The target is a DUF930 domain-containing protein from Alphaproteobacteria.

Target sequence: MAPIPLSRPIVRGLTAPESVPDEAVSAVTADTGEMVEGTTPPAPSAEPDVATLELGPLRSAGRFYSKAMLNVPSMARAREMLETLPPEKRLAQTCSIEALGQIGNAGEGFAPDVVMAEAYARSEMTSTRLTASGAIFRSGERWYGLAFDCTLSDDLTSVTAFSYRLGTDVTDAVLARLSKT

Starting minibinder: MSKEEKIAEKAMKILEEIAEEVEKEKDPEKRKQNKRYEVFILLQSLKWLSGGSSESLRKKGLKLYNKLFKKYFSQ

Here is the predicted structure of the unmutated complex.
């Protein structure tokens, strides 16, 4: 069975996300990031899988949260780890933290604590931009659909643009995917 | 040991320290709430780094990832 839960791989940005989808060692350098369920390959079969997320209207951010969230003293070890990651992983991690901040401040009563950017489709990346079209987030022990588009400054320290869509509760589908791993 | 393997080992040690600090918190709900963003960031980092490491370190990293993810994010 092909890698269903997810997967994989969409073309990349300027730097390769480096998780290996499948094999093709040299061919994967560009784009892969996701390891929601391990390193199995890719082939997102599925725009239909993304439709399961029932994404709502576009929201554009008027302010950004990730820098403040990262700069509190209790996040010192997380900041240190971020600085040691390759640039494309720093981009992905900072954008995921921004997504947590945006969702928590969207006025929908969410208190999110996990974002999985590639749960239903691979993200697309440039050196400063991440587009996650098939993401999910967790709030209150339930999972919801998400898509987001995130741009950082050239030095990857600050979010400069962020937009997103919130989806419906997809907890049963997510738990079914997780049980297969 | 490669650079990626050294970083993954550091991430595992940091996560183990955070898990110990969280376990010292007597209130179960505060224990889960403490450090959750820090744990999320470090777990994601560990998953990405261990994918390029030796099979032994990858298995150790994945085991710790699954344990802590379940503890803090799966209820």
């Amino acid at each position: 069975m092909a890698p269903i839960p997810l997967s994989r791989p969409i073309v990349r940005g300027l730097t390769a996300p480096e998780s290996v989808p499948d094999e093709a060692v040299s061919a994967v350098t560009a784009d892969t990031g996701e390891m929601v369920e391990g390193t199995t390959p890719p082939a997102p079969s599925a725009e239909p899988d993304v439709a399961t997320l029932e994404l709502g209207p576009l929201r554009s951010a008027g302010r950004f949260y990730s820098k403040a969230m990262l700069n509190v003293p209790s996040m010192a070890r997380a900041r240190e780890m971020l600085e040691t990651l390759p640039p494309e992983k720093r981009l992905a991690q900072t954008c995921s933290i921004e997504a947590l901040g945006q969702i928590g401040n969207a006025g929908e009563g969410f208190a999110p604590d996990v974002v999985m950017a590639e749960a239903y489709a691979r993200s697309e990346m440039t050196s400063t931009r991440l587009t996650a079209s098939g993401a999910i987030f967790r709030s209150g022990e339930r999972w919801y659909g998400l898509a987001f588009d995130c741009t950082l400054s050239d030095d990857l320290t600050s979010v400069t643009a962020f937009s997103y869509r919130l989806g419906t509760d997809v907890t049963d589908a997510v738990l079914a995917r997780l049980s297969k791993t | 040991m490669s650079k990626e393997e050294k970083i993954a080992e550091k991430a595992m040690k940091i996560l183990e320290e955070i898990a110990e600090e969280v376990e010292k918190e007597k209130d179960p709900e505060k224990r889960k709430q403490n450090k959750r963003y820090e744990v999320f960031i470090l777990l994601q980092s560990l998953k990405w780094l261990s994918g390029g490491s030796s099979e032994s370190l990858r298995k150790k990293g994945l085991k710790l990832y699954n344990k802590l993810f379940k503890k803090y994010f799966s209820q």

All structures, and all gains, losses and ties in binding, are computed rather than measured.

## Trial 1

The starting binder, the first working design, receives I7L+Y37K+S45Q. Its I7 grazes target M81 and T84, Y37 rests on target M69, M75 and L100, and S45 meets target M81 and L85. Predicted affinity goes up sharply, and this variant becomes the working design.

In a shifted pose, L7 contacts target T84 and K37 contacts target D113. Q45 keeps the contact with target M81 and hydrogen-bonds to target Q93 and the A78 backbone. Glutamine's longer reach plausibly helps, though no mutation can be credited alone.

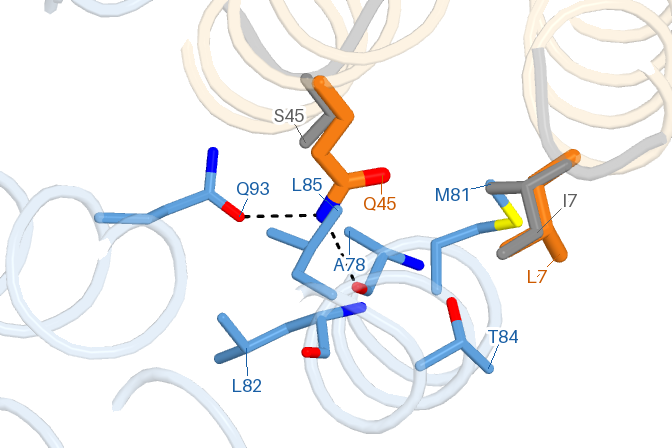
S45Q and I7L near target A78, M81, T84 and Q93, with old side chains gray, new ones orange and target residues blue. In every panel, a dashed line is a polar contact in that particular model; the description keeps to bonds found in a majority of the models.

## Trial 2

In F40V+Q45R+K63Q, the binder changes F40, which lies against target L100, V114 and V115, along with the hydrogen-bonding Q45 and the noncontacting K63. The prediction is a steep decline from the working design.

The variant has no reliable placement. Valine may underfill the hydrophobic patch, and arginine may not fit where glutamine does.

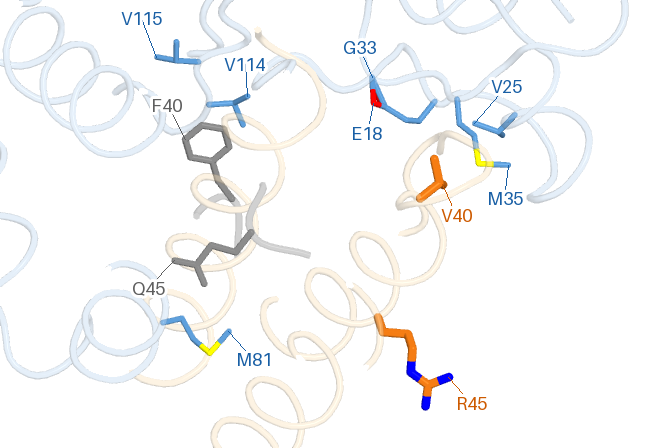
Q45R and F40V overlaid on the earlier pose, near target M81, V114 and V115.

## Trial 3

L7V+K10M+E17A alters the binder's first helix, where L7 touches target T84, K10 touches target M81 and E17 forms a salt bridge with target R77. All told, the variant is predicted to bind far more weakly.

Its binding mode is uncertain, but alanine cannot pair with target R77, which is one possible cost.

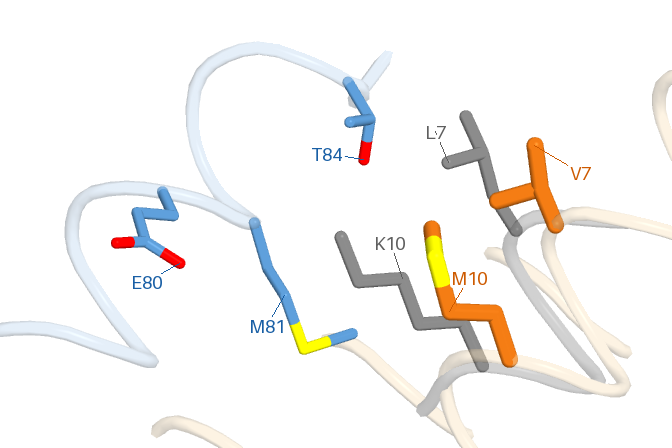
L7V and K10M beside target E80, M81 and T84.

## Trial 4

E38W+F40K+K67R replaces binder E38, which touches target M75 and pairs with target R77, as well as F40 on the hydrophobic patch and the noncontacting K67. Computed affinity turns out much lower.

No dependable complex emerges. Losing a salt bridge and placing a charge against nonpolar side chains could both hurt.

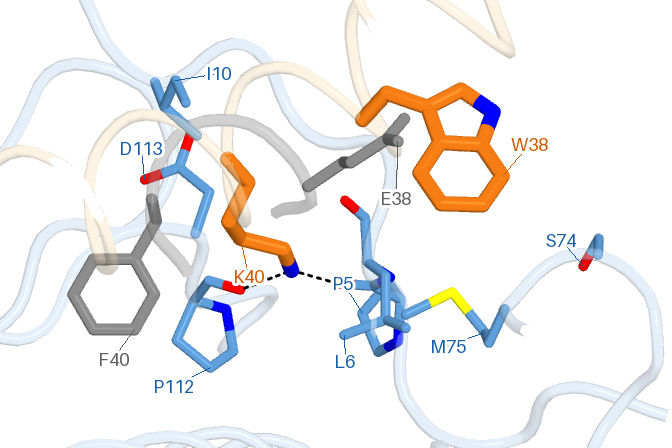
F40K and E38W with target S74, M75, P112 and D113.

## Trial 5

The mutations are Q44E+F73S. Binder Q44 hydrogen-bonds to target Q93, while F73 lies against target D113, V114 and R138, with a backbone hydrogen bond to the last. Against the working design, the variant's modelled binding is far weaker.

The pose moves, and E44 only brushes target Q93 and V115. S73 hydrogen-bonds to target R138 but loses the ring's packing, so both sites may contribute to the drop.

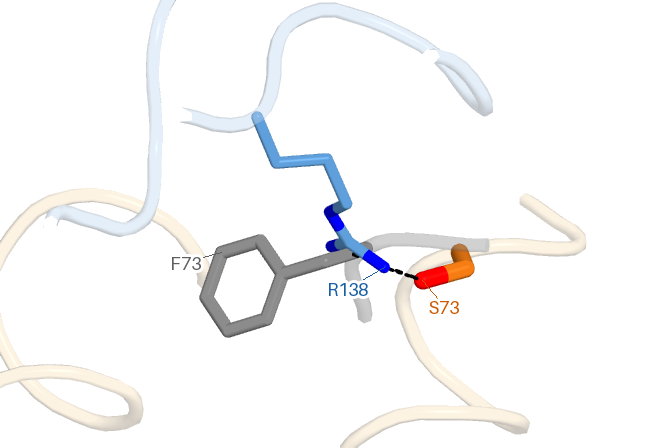
F73S beside target R138, with the old binder overlaid on the new pose.

## Trial 6

L42Y+F69N+F73H changes binder F73 again, together with L42, which contacts target A78 and M81, and F69, which contacts target M116 and W143. This interface is predicted to bind much worse.

The binder cannot be placed with confidence. Each replacement is more polar, which probably suits these packing sites poorly.

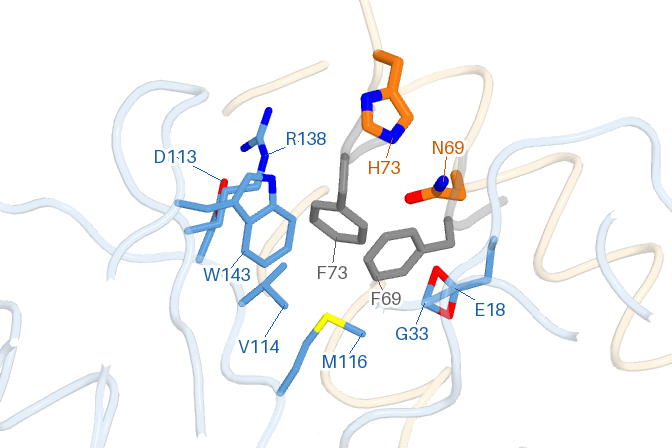
F73H and F69N on the earlier pose, near target V114, M116, R138 and W143.

## Trial 7

F69L+K70E swaps the binder's ring on target M116 and W143 for leucine and reverses the charge of K70, which has no lasting contact. Predicted affinity goes down steeply.

The pose is unresolved. Hydrophobicity alone may not replace an aromatic ring next to tryptophan, although the charge reversal could also matter.

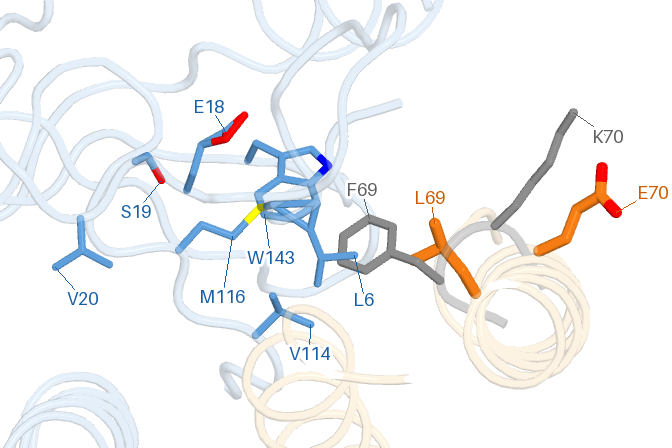
F69L and K70E with target E18, M116 and W143.

## Trial 8

Next is R36W+Q45V+G51Y. Binder R36 touches target D113 near the like-charged R138, Q45 bonds to target A78 and Q93, and G51 has no regular partner. The estimate is a large decline from the working design.

As the pose shifts, W36 only skims target D113, Y51 reaches target S7, and V45 sits against target M81 and L85. Binder positions 44 and 45 both lose their hydrogen bonds, which the new packing apparently cannot offset.

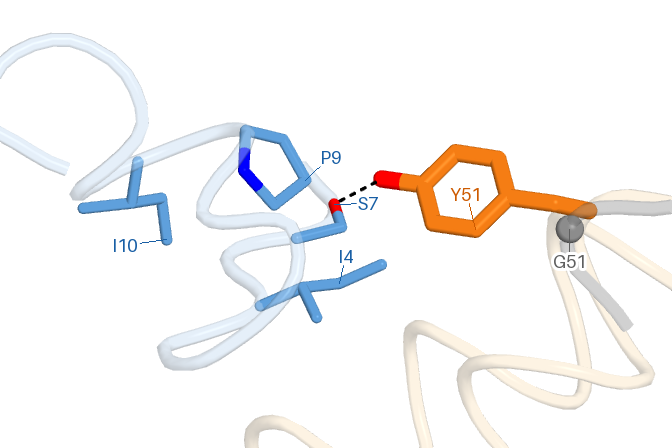
G51Y near target I4, S7, P9 and I10.

## Trial 9

K10R+K37N+Y65I replaces the binder lysines touching target M81 and D113, respectively, plus the noncontacting Y65. Overall, the variant is expected to bind far more weakly.

R10 gains a salt bridge to target E80 in an altered pose. However, N37 loses its packing against target D113, as does F73 against target R138. These losses may outweigh the new charge pair.

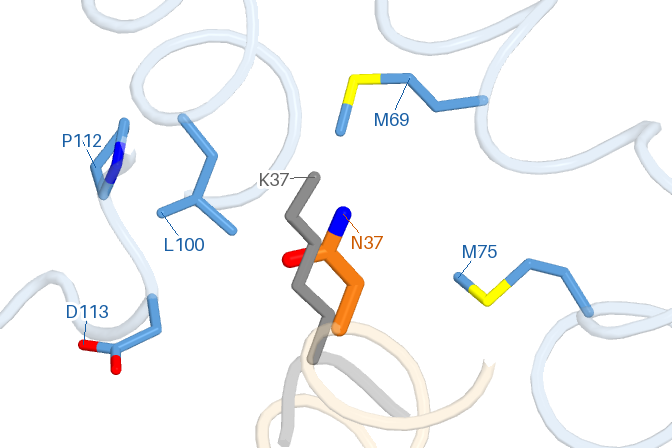
K37N among target M69, M75, L100, P112 and D113.

## Trial 10

E38D+K63P shortens the binder acid that pairs with target R77 and puts proline at a noncontacting site in the third helix. Modelled affinity turns out much lower.

D38 still touches target M75 but loses the salt bridge. The pose shifts, Q45 loses its bond to target Q93, and F69 leaves target W143. Aspartate may be too short, and proline may distort the helix.

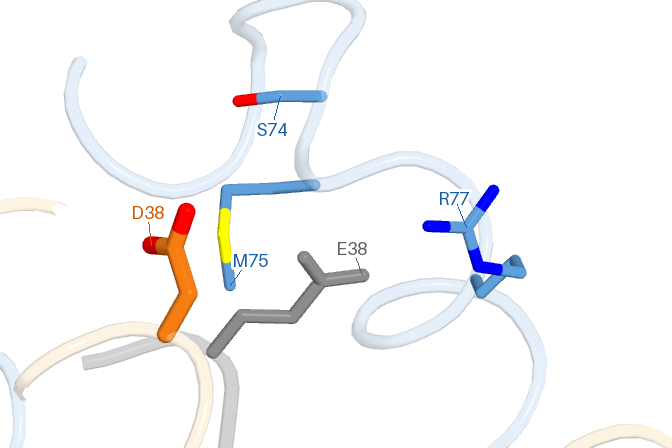
E38D beside target S74, M75 and R77.

## Trial 11

In F40M+G52E+L62Y, only binder F40 starts with steady contacts, against target L100, V114 and V115. The variant and the working design are predicted to bind about the same, so the mutations are not kept.

In the shifted pose, M40 retains only target V114, while E52 and Y62 stay off the interface. A long hydrophobic side chain seems a passable substitute for this ring.

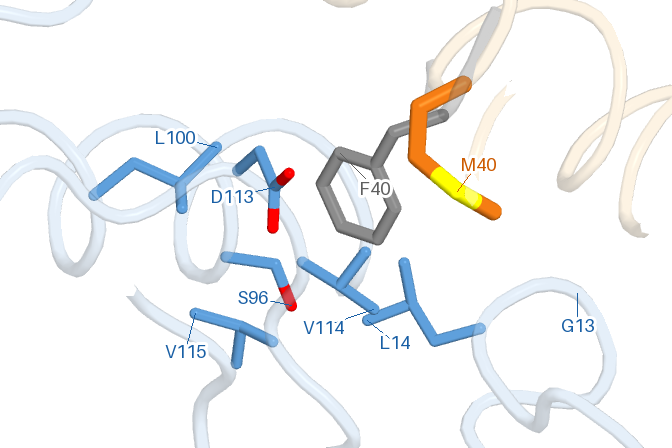
F40M near target L100, V114 and V115.

## Trial 12

Q44I+L49N+K63R affects binder Q44, bonded to target Q93, L49, resting on target L85, and the noncontacting K63. For this variant, the interface is computed to bind far worse.

No trustworthy pose results. The chemistry suggests a double mismatch: a nonpolar side chain at a hydrogen-bonding site, and a polar one facing leucine.

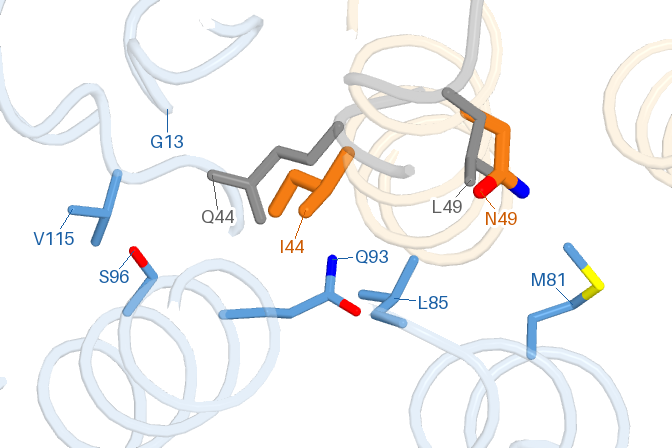
Q44I and L49N on the earlier pose, near target L85 and Q93.

## Trial 13

Q45H+N66W+F69R changes binder Q45, bonded to target A78 and Q93, N66, which grazes target G33, and F69, seated on target M116 and W143. Predicted affinity falls sharply.

The binder's position is uncertain. Histidine may miss glutamine's bonding geometry, and arginine brings charge to a hydrophobic site.

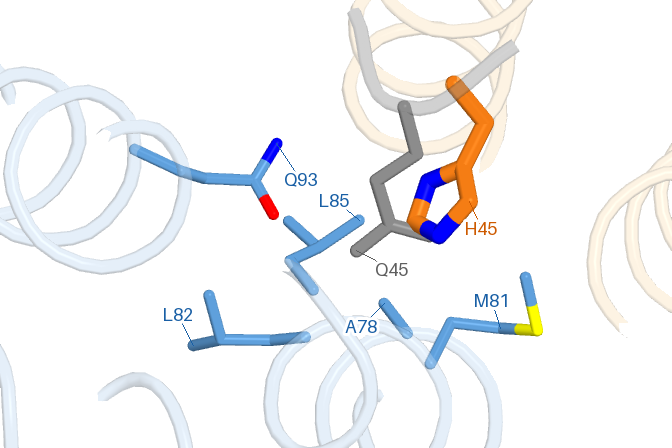
Q45H on the earlier pose, among target A78, M81, L85 and Q93.

## Trial 14

R36D+Q45S+F73Y returns binder Q45 to serine and alters R36 and F73, both next to target D113 and R138. The prediction is a major decline from the working design.

Without a reliable pose, the cause is unclear. D36 could repel target D113, serine probably cannot reach glutamine's partners, and tyrosine's hydroxyl may lack room.

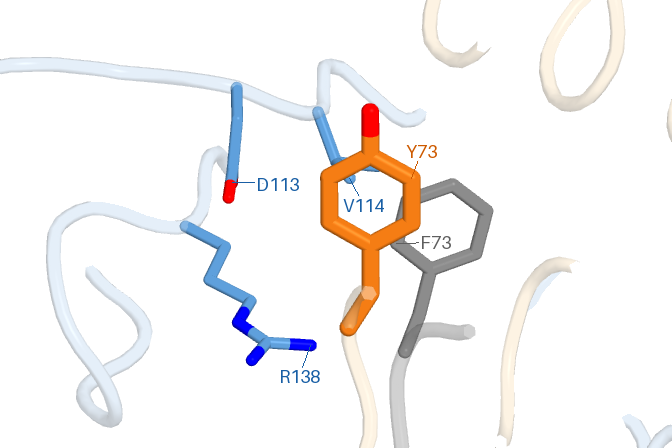
F73Y with target D113, V114 and R138.

## Trial 15

E16L+S74L places leucine at binder E16, which has no steady target contact, and S74, which lightly touches target L178. All told, the variant is predicted to bind more strongly, and it becomes the working design.

The pose adjusts and L74 settles against target L178, plausibly extending the hydrophobic interface. L16 stays off the target, though an indirect contribution cannot be excluded.

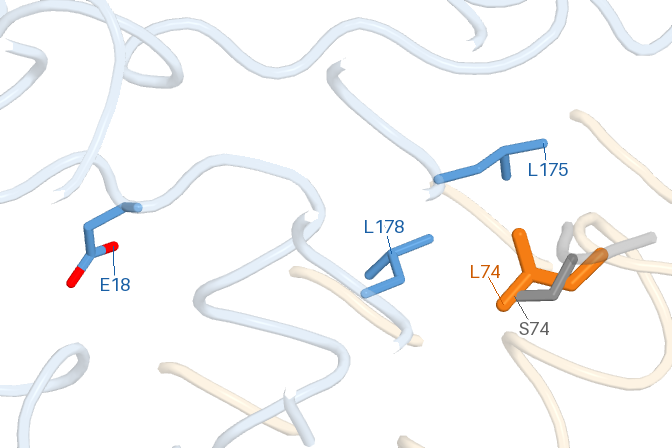
S74L near target E18, L175 and L178.

## Trial 16

K10A+Q44L+F73Q replaces binder K10 on target M81, Q44 at target Q93, and F73 on target D113, V114 and R138. Computed affinity turns out far lower, and the working design stands.

No convincing complex is found. Losing Q44's amide and F73's ring is a plausible cause, and trimming K10 may add to it.

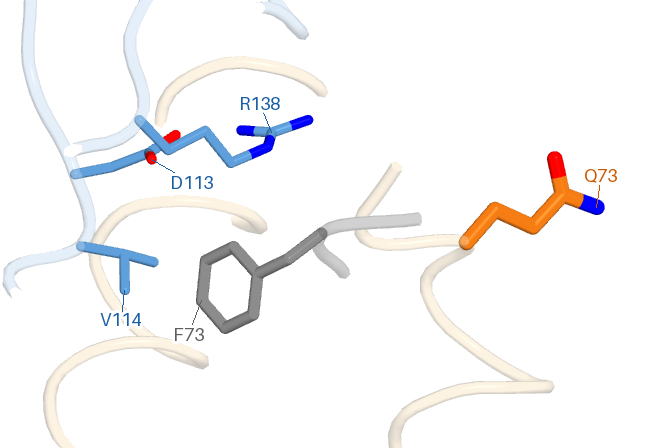
F73Q on the earlier pose, beside target D113, V114 and R138.

## Final design

The best design carries I7L+Y37K+S45Q from trial 1 and E16L+S74L from trial 15. Its interface is confidently modelled, and its predicted binding is far better than the starting binder's.

Final sequence: MSKEEKLAEKAMKILLEIAEEVEKEKDPEKRKQNKRKEVFILLQQLKWLSGGSSESLRKKGLKLYNKLFKKYFLQ

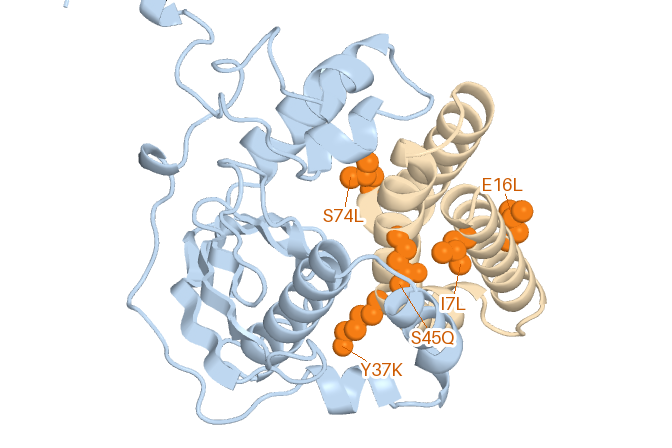
The final complex, with the target pale blue, the binder pale orange and the mutated side chains as orange spheres.

## What the target favors

Mutations always come in groups here, so single-position preferences are inferences. In the binder's second helix, the predictions favor glutamines at 44 and 45, both hydrogen-bonding to target Q93, with Q45 also reaching the target A78 backbone. Hydrophobic I41, L42, W48 and L49 surround them. Position 40 suits phenylalanine or methionine, and R36 and K37 lie against target D113.

Target R77 is met by binder glutamates 17, 21 and 38, while binder L7, K10 and I14 cover target M81. In the third helix, the predictions favor F69 against target M116 and W143, F73 against target V114 and R138, and L74 against target L178.

They disfavor replacing either interface glutamine, shortening or removing the acids facing target R77, putting small or charged residues at binder position 40, and exchanging F69 or F73, even for similar side chains.